Q: The target is a C2 domain-containing protein from Selaginella moellendorffii: MVKGALEVHLRGATGIKNTDFLKKCDPYAILTCWRQSFQSTTAKRQGSNPIWNQKFLFVVEDGVSELFIKLYDEDRFTGDDFIGSAKVPLNRVLSELDHPLASYNVIRPSGKVKGEVMVALKFTPKVRRHYRGSHSF

The starting binder is a nanobody: QVQLQESGGGLVQAGGSLRLSCAASGSNFENYRVGWYRQAPGKEREFVAAIRANGNPGYRDSVKGRFTISRDNAKNTVYLQMNSLKPEDTAVYYCAARYEYSDSDRIYWGQGTQVTVSS

Predicted complex (target, then binder):
Amino acid sequence: MVKGALEVHLRGATGIKNTDFLKKCDPYAILTCWRQSFQSTTAKRQGSNPIWNQKFLFVVEDGVSELFIKLYDEDRFTGDDFIGSAKVPLNRVLSELDHPLASYNVIRPSGKVKGEVMVALKFTPKVRRHYRGSHSF
Amino acid sequence: QVQLQESGGGLVQAGGSLRLSCAASGSNFENYRVGWYRQAPGKEREFVAAIRANGNPGYRDSVKGRFTISRDNAKNTVYLQMNSLKPEDTAVYYCAARYEYSDSDRIYWGQGTQVTVSS
């Protein structure tokens, strides 16, 4: 069942791994909430400190508690490199409706922290109509 | 740590062939991604080809079908076979390597080898 709509503002990331030899890498993000996924634009040549400033709208269903963000370096020649992933808990924004810009650790395949992603969240609950009973009178 | 030395450059006529070698000293070279980059006078250094530790190659569009990258891990060497050379392939060619499985951003560069293609 639908609980409402979650707006995710993906501001950017800092200190993430640079996977390019010659120049700053070209990071992009894939954001997943349950069964929905969206891809950000590619931050061409922005390297370890990309800025996206993009908003994504998710439909939140009962039981959904996390947003996952995977970061990749776009490389059309040898295939994209996985940079790392972050988990964004939704428990606070689902109850408080707004969560200000915060940083979330980016976890490398090794399990070590390398960098952080910056996200702000806004939740708009589904409005439920309530009818007064027909016995009013 | 890795040290890289390019070789095999020279002067060749258009349509000719050269094979560049990138010889590495140091341990675990088989676990490095290795790339070739080139720089012509007055231009930015550009990607040519790369080979991952697992052997997967990739190429700049303008060299696909003419250049082949390969590796011989027993000799700690990566090769760039350049066929059907054109005057626009003239540049200094650099070898670069990065460890595939580390969180380090360290990149090792060679000193370069000159390739000159005459018409």

How does it sit on the target?

A: All structures and binding effects here are computed predictions, not laboratory measurements. Numbering is sequential along each chain, and residues are the binder's unless marked as the target's.

Target Phe21 nestles among Arg33, Tyr37, Ala96, Arg98, Ile107 and Trp109, while framework side chains cover target Leu22 and Phe77. Arg33 in CDR1 and Arg52 in CDR2 form salt bridges with target Asp81, and CDR3 runs past target Lys17 and Arg108.

Q: What do p.Arg33Lys and p.Tyr99Asp do?

A: They are predicted to improve binding, making this design the template, the best so far. Lys33 keeps arginine's contacts with target Phe21 and Asp81, adding a salt bridge to target Asp75 and a hydrogen bond to target Thr19's backbone. In CDR3, Tyr99 has no steady partner, whereas Asp99's backbone bonds to target Lys17. Either change could contribute.

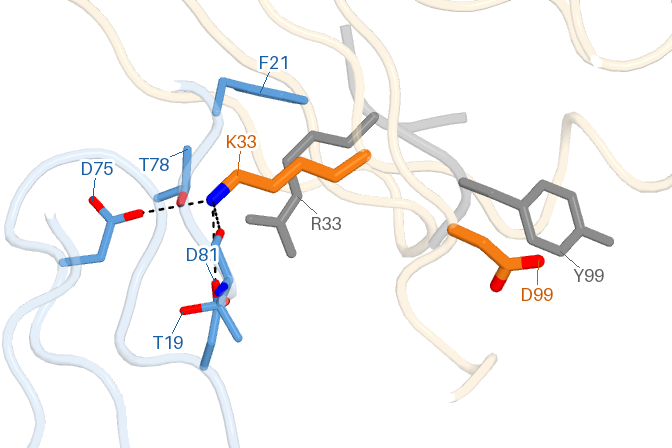
Changes p.Arg33Lys and p.Tyr99Asp with target Phe21, Asp75 and Asp81, showing old side chains gray, new ones orange and target residues blue. Here and below, any dashes link polar atoms that lie close in one sampled model; the text counts only contacts that most of the models share.

Q: What about p.Arg52Lys with p.Tyr101Leu?

A: Predicted binding is stronger, and both join the template. Lys52 retains the bridge to target Asp81, while its hydrogen bonds shift from the backbone of target Thr78 and Gly79 to that of target Gly79 and Asp80. Lysine may fit this acidic loop better, though the effect is not separated from that of Leu101, which like tyrosine only grazes the target.

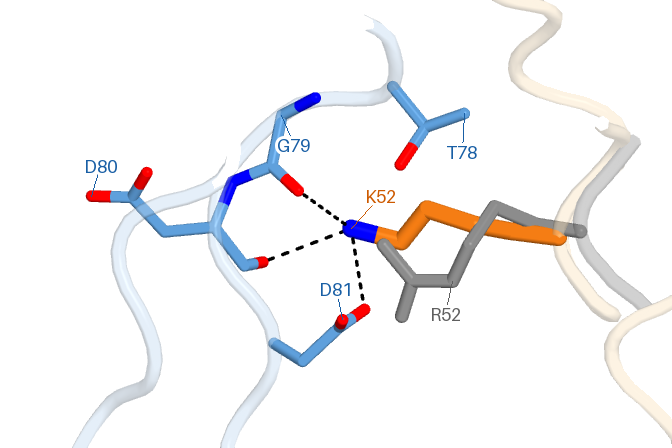
Change p.Arg52Lys with target Thr78, Gly79, Asp80 and Asp81.

Q: And p.Lys33Arg, p.Leu101Tyr and p.Ser104Asp?

A: This design is less likely to bind than the template, by the model. Arg33 bridges to target Asp81 but misses target Asp75, which may explain the decline. Position 101 stays peripheral, and position 104 keeps its backbone bond to target Lys17.

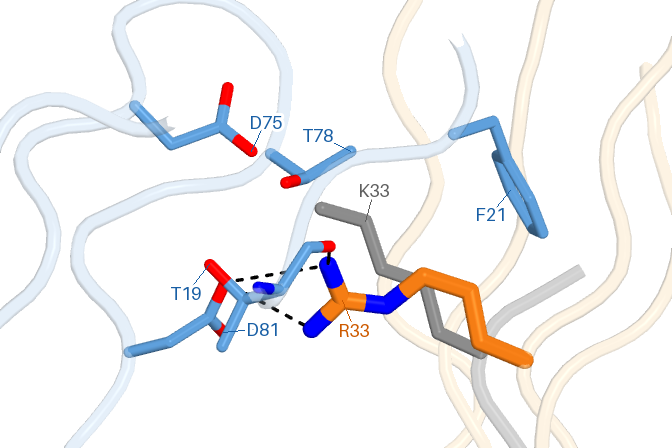
Change p.Lys33Arg with target Phe21, Asp75 and Asp81.

Q: How do p.Lys52Leu and p.Glu100Asp fare?

A: They are predicted to impair binding. Leucine still rests against target Thr78, but its hydrocarbon side chain cannot supply lysine's salt bridge or hydrogen bonds. That seems the likelier cause, since Asp100 preserves glutamate's backbone bond to target Arg108.

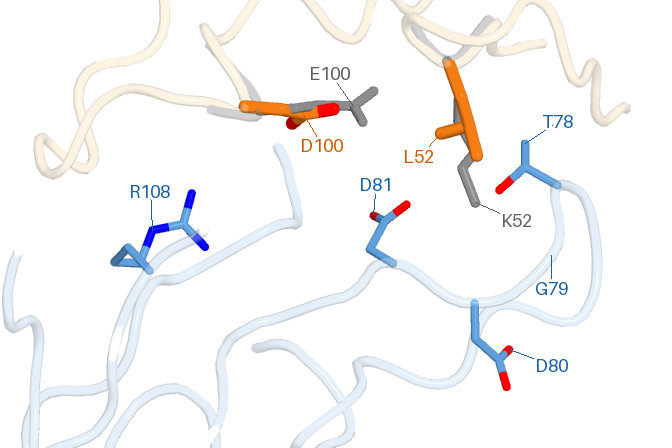
Changes p.Lys52Leu and p.Glu100Asp with target Thr78, Asp81 and Arg108.

Q: What follows from p.Lys33Asp and p.Asp105Phe?

A: Predicted binding is much weaker. The binder cannot be placed reliably, so the new contacts are unknown. Plausibly, Asp33 repels lysine's former partners, target Asp75 and Asp81, while Phe105 cannot replace aspartate's salt bridge to target Lys114.

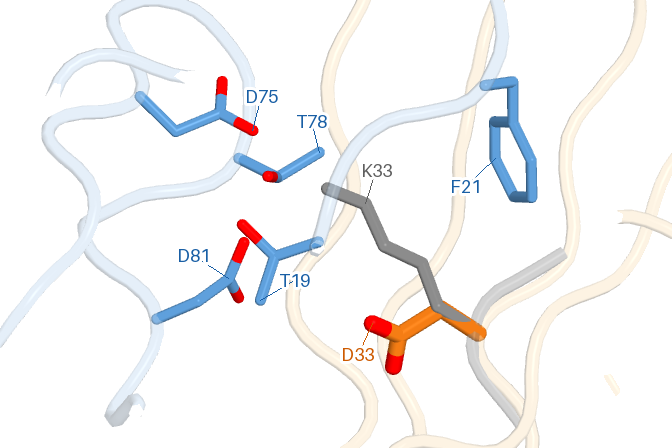
Change p.Lys33Asp laid onto the template's pose, with target Asp75 and Asp81.

Q: And p.Tyr59Ser with p.Asp105Ser?

A: By the model, this design is less likely to bind. Ser105 keeps the hydrogen bond to target Asn18's backbone but loses the packing against that residue and the bridge to target Lys114, suggesting that the negative charge matters. Position 59 in CDR2 only brushes target Phe77 either way.

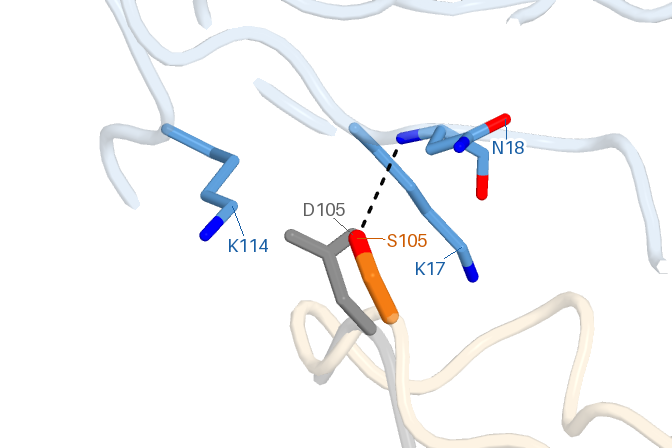
Change p.Asp105Ser with target Lys17, Asn18 and Lys114.

Q: What if p.Lys52Leu comes with p.Ala96Ile?

A: Predicted binding is weaker. Leu52 again gives up the polar contacts with the acidic loop. The larger Ile96 reaches target Leu22 as well as target Phe21, but Trp109 loses its contact with the latter, so the added bulk may carry its own cost.

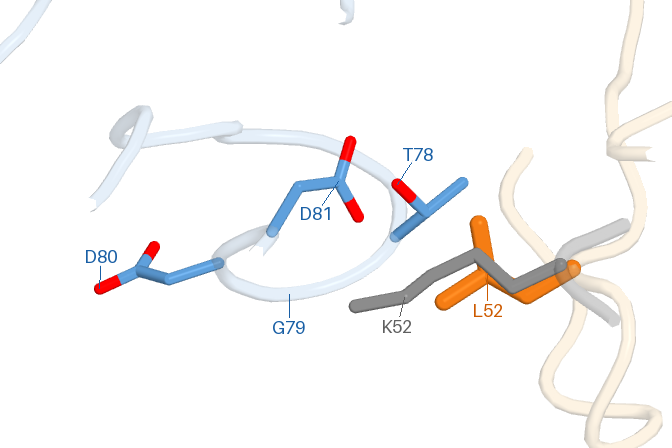
Change p.Lys52Leu with target Thr78, Gly79, Asp80 and Asp81.

Q: What about p.Lys52Arg and p.Arg98Asn?

A: Predicted binding is about the same, and the template stays. Arg52 keeps the bridge to target Asp81. In CDR3, Asn98 drops arginine's hydrogen bonds to target Asn18 and Asp20, gains one to target Lys17 and still touches target Phe21. Those arginine bonds therefore look replaceable.

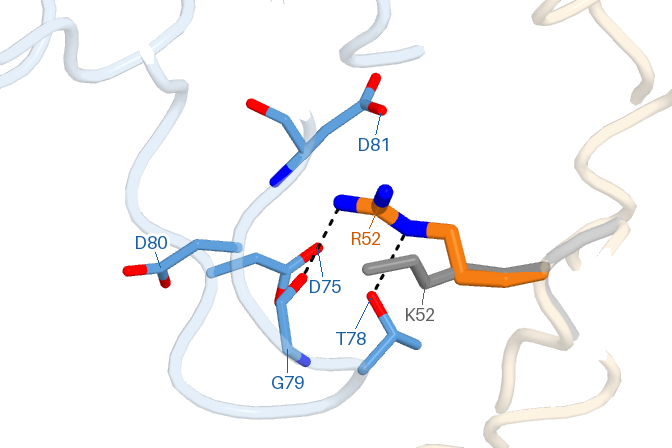
Change p.Lys52Arg with target Thr78, Gly79 and Asp81.

Q: How do p.Pro57Ala, p.Arg98Phe and p.Ile107Val fare?

A: They are predicted to improve binding greatly, and all three enter the template. Phe98 trades arginine's hydrogen bonds for packing along target Thr19, Asp20 and Phe21, a stretch that may prefer a nonpolar neighbor. Val107 touches target Phe21 as isoleucine does, and position 57 stays marginal. Elsewhere, Ala50 now meets target Phe21, and Lys33 gains packing and a hydrogen bond with target Thr78. No single change can take the credit.

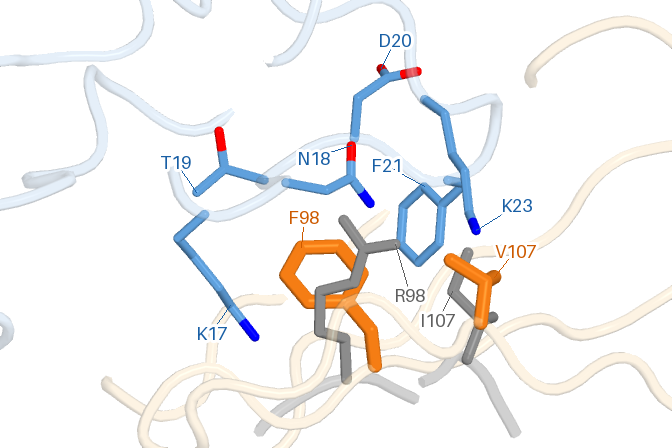
Changes p.Arg98Phe and p.Ile107Val with target Thr19, Asp20 and Phe21.

Q: And p.Lys52Val with p.Asp103Tyr?

A: This design is far less likely to bind, by the model, and has no dependable pose. Both changes remove charged partners, Lys52 for target Asp81 and Asp103 for target Arg108, which is a plausible cause.

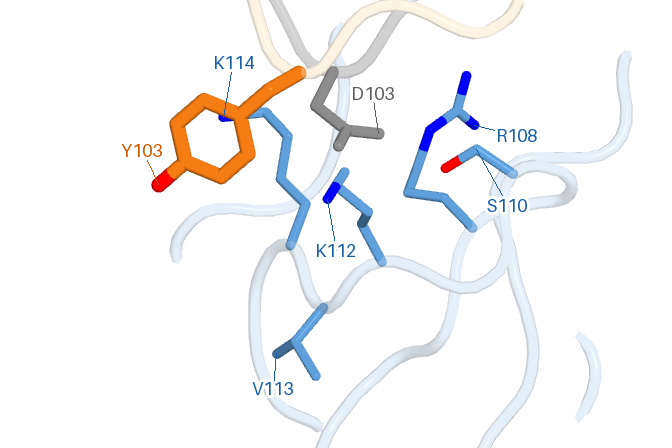
Change p.Asp103Tyr with target Arg108, Ser110 and Lys114.

Q: What do p.Lys33Arg and p.Phe98Arg do?

A: They are predicted to impair binding severely. Arg33 loses target Asp75 and Thr78. Arg98 regains hydrogen bonds to the backbone of target Asn18 and Asp20, but Ala50 loses target Phe21. The restored bonds apparently cannot make up for the altered fit.

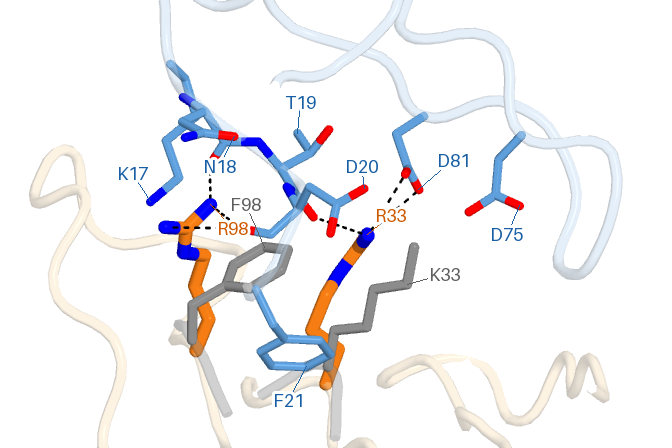
Changes p.Phe98Arg and p.Lys33Arg with target Asp20, Phe21, Asp75 and Asp81.

Q: What about p.Val34Phe and p.Val107Ile?

A: Predicted binding is far weaker. The changed residues' contacts do not explain it: position 34 in CDR1 still skims target Phe21, and position 107 still lies against it. However, Lys33 loses target Thr78 and Ala50 loses target Phe21, so the extra bulk may shift the binder.

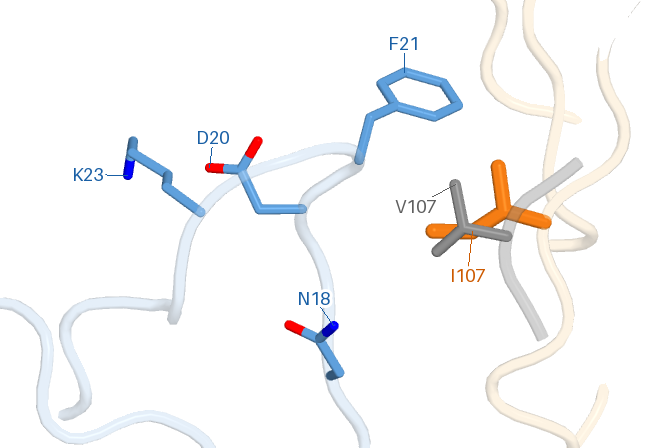
Change p.Val107Ile with target Asp20, Phe21 and Lys23.

Q: And p.Tyr59Met with p.Phe98Leu?

A: The design is about as likely to bind, by the model, so the template is kept. Leu98 covers the same three target residues as phenylalanine, suggesting that an aromatic ring is optional, and position 59 remains peripheral. Lys33 loses target Thr78 and Ala50 loses target Phe21 here too, so those losses alone need not be costly.

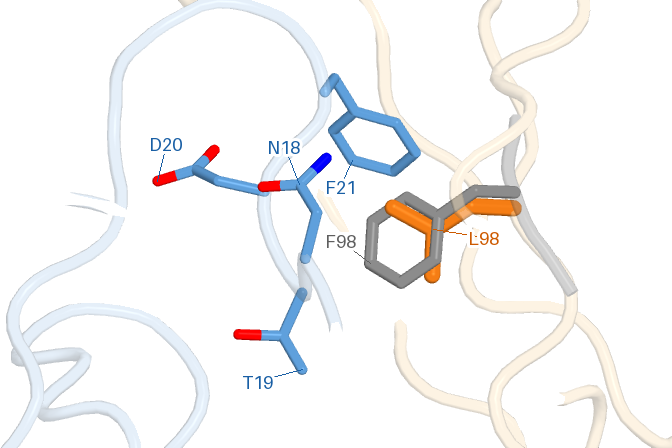
Change p.Phe98Leu with target Thr19, Asp20 and Phe21.

Q: What happens with p.Lys33Asn and p.Lys52His?

A: Predicted binding is much weaker, and no trustworthy pose emerges. Asparagine is neutral and histidine mostly so, which probably leaves target Asp75 and Asp81 without their positive partners.

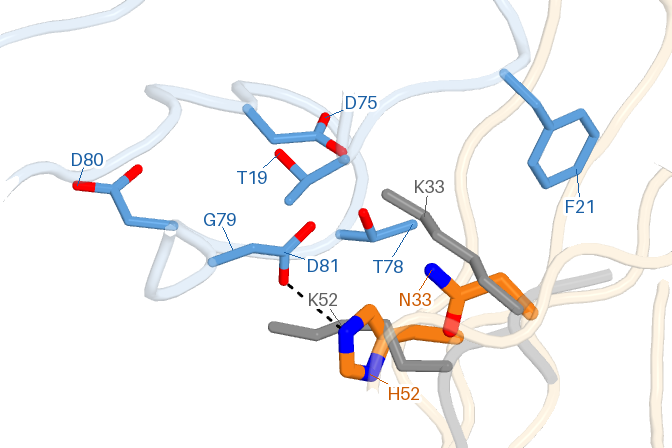
Changes p.Lys33Asn and p.Lys52His with target Asp75, Thr78 and Asp81.

Q: How about p.Ala50Val, p.Ala57Ile and p.Ser104Arg?

A: Together they are predicted to impair binding greatly. Although larger than alanine, Val50 makes only glancing contact with target Phe21, and Lys33 loses target Asp75 and Thr78. Position 57 stays marginal, and Arg104 keeps the backbone bond to target Lys17. Crowding in CDR2 or added positive charge near that lysine could be responsible.

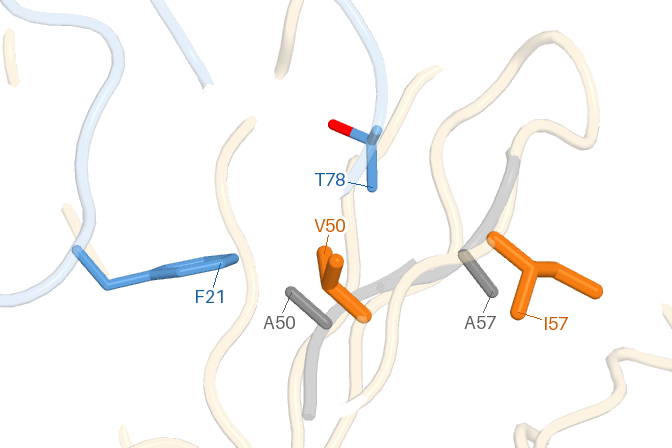
Changes p.Ala50Val and p.Ala57Ile with target Phe21 and Thr78.

Q: Which design is best overall?

A: It is the template carrying p.Arg33Lys, p.Arg52Lys, p.Pro57Ala, p.Arg98Phe, p.Tyr99Asp, p.Tyr101Leu and p.Ile107Val: QVQLQESGGGLVQAGGSLRLSCAASGSNFENYKVGWYRQAPGKEREFVAAIKANGNAGYRDSVKGRFTISRDNAKNTVYLQMNSLKPEDTAVYYCAAFDELSDSDRVYWGQGTQVTVSS

Its predicted binding is far stronger than the starting design's, with moderate confidence in the interface.

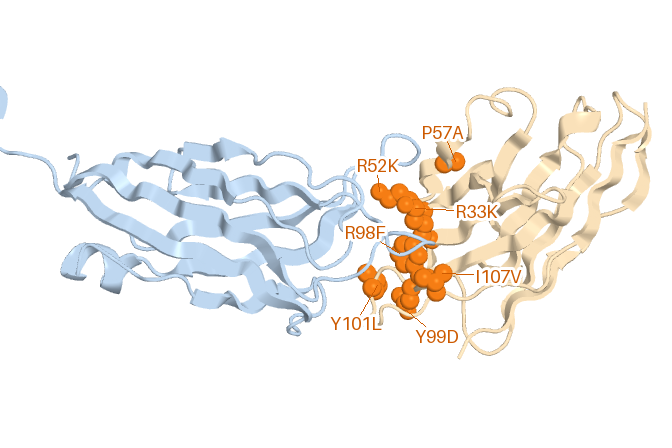
The final complex, with the target pale blue, the binder pale orange and side chains that differ from the start as orange spheres.

Q: What does this target want from a binder?

A: The predictions favor a nonpolar cradle for target Phe21, built from Tyr37, Trp109, small Ala50 and Ala96, Val107, and phenylalanine or leucine at 98. Beside it they favor positive charge: lysine at 33 to reach both target Asp75 and Asp81, and lysine or perhaps arginine at 52. In CDR3 they favor Asp103 and Asp105 facing target Arg108 and Lys114, alongside backbone hydrogen bonds to target Lys17 and Arg108.

Because the changes come in groups, these preferences are inferences. The predictions argue against neutral or acidic residues at 33, uncharged ones at 52, removing the acids at 103 and 105, and adding bulk at 34, 50, 96 or 107.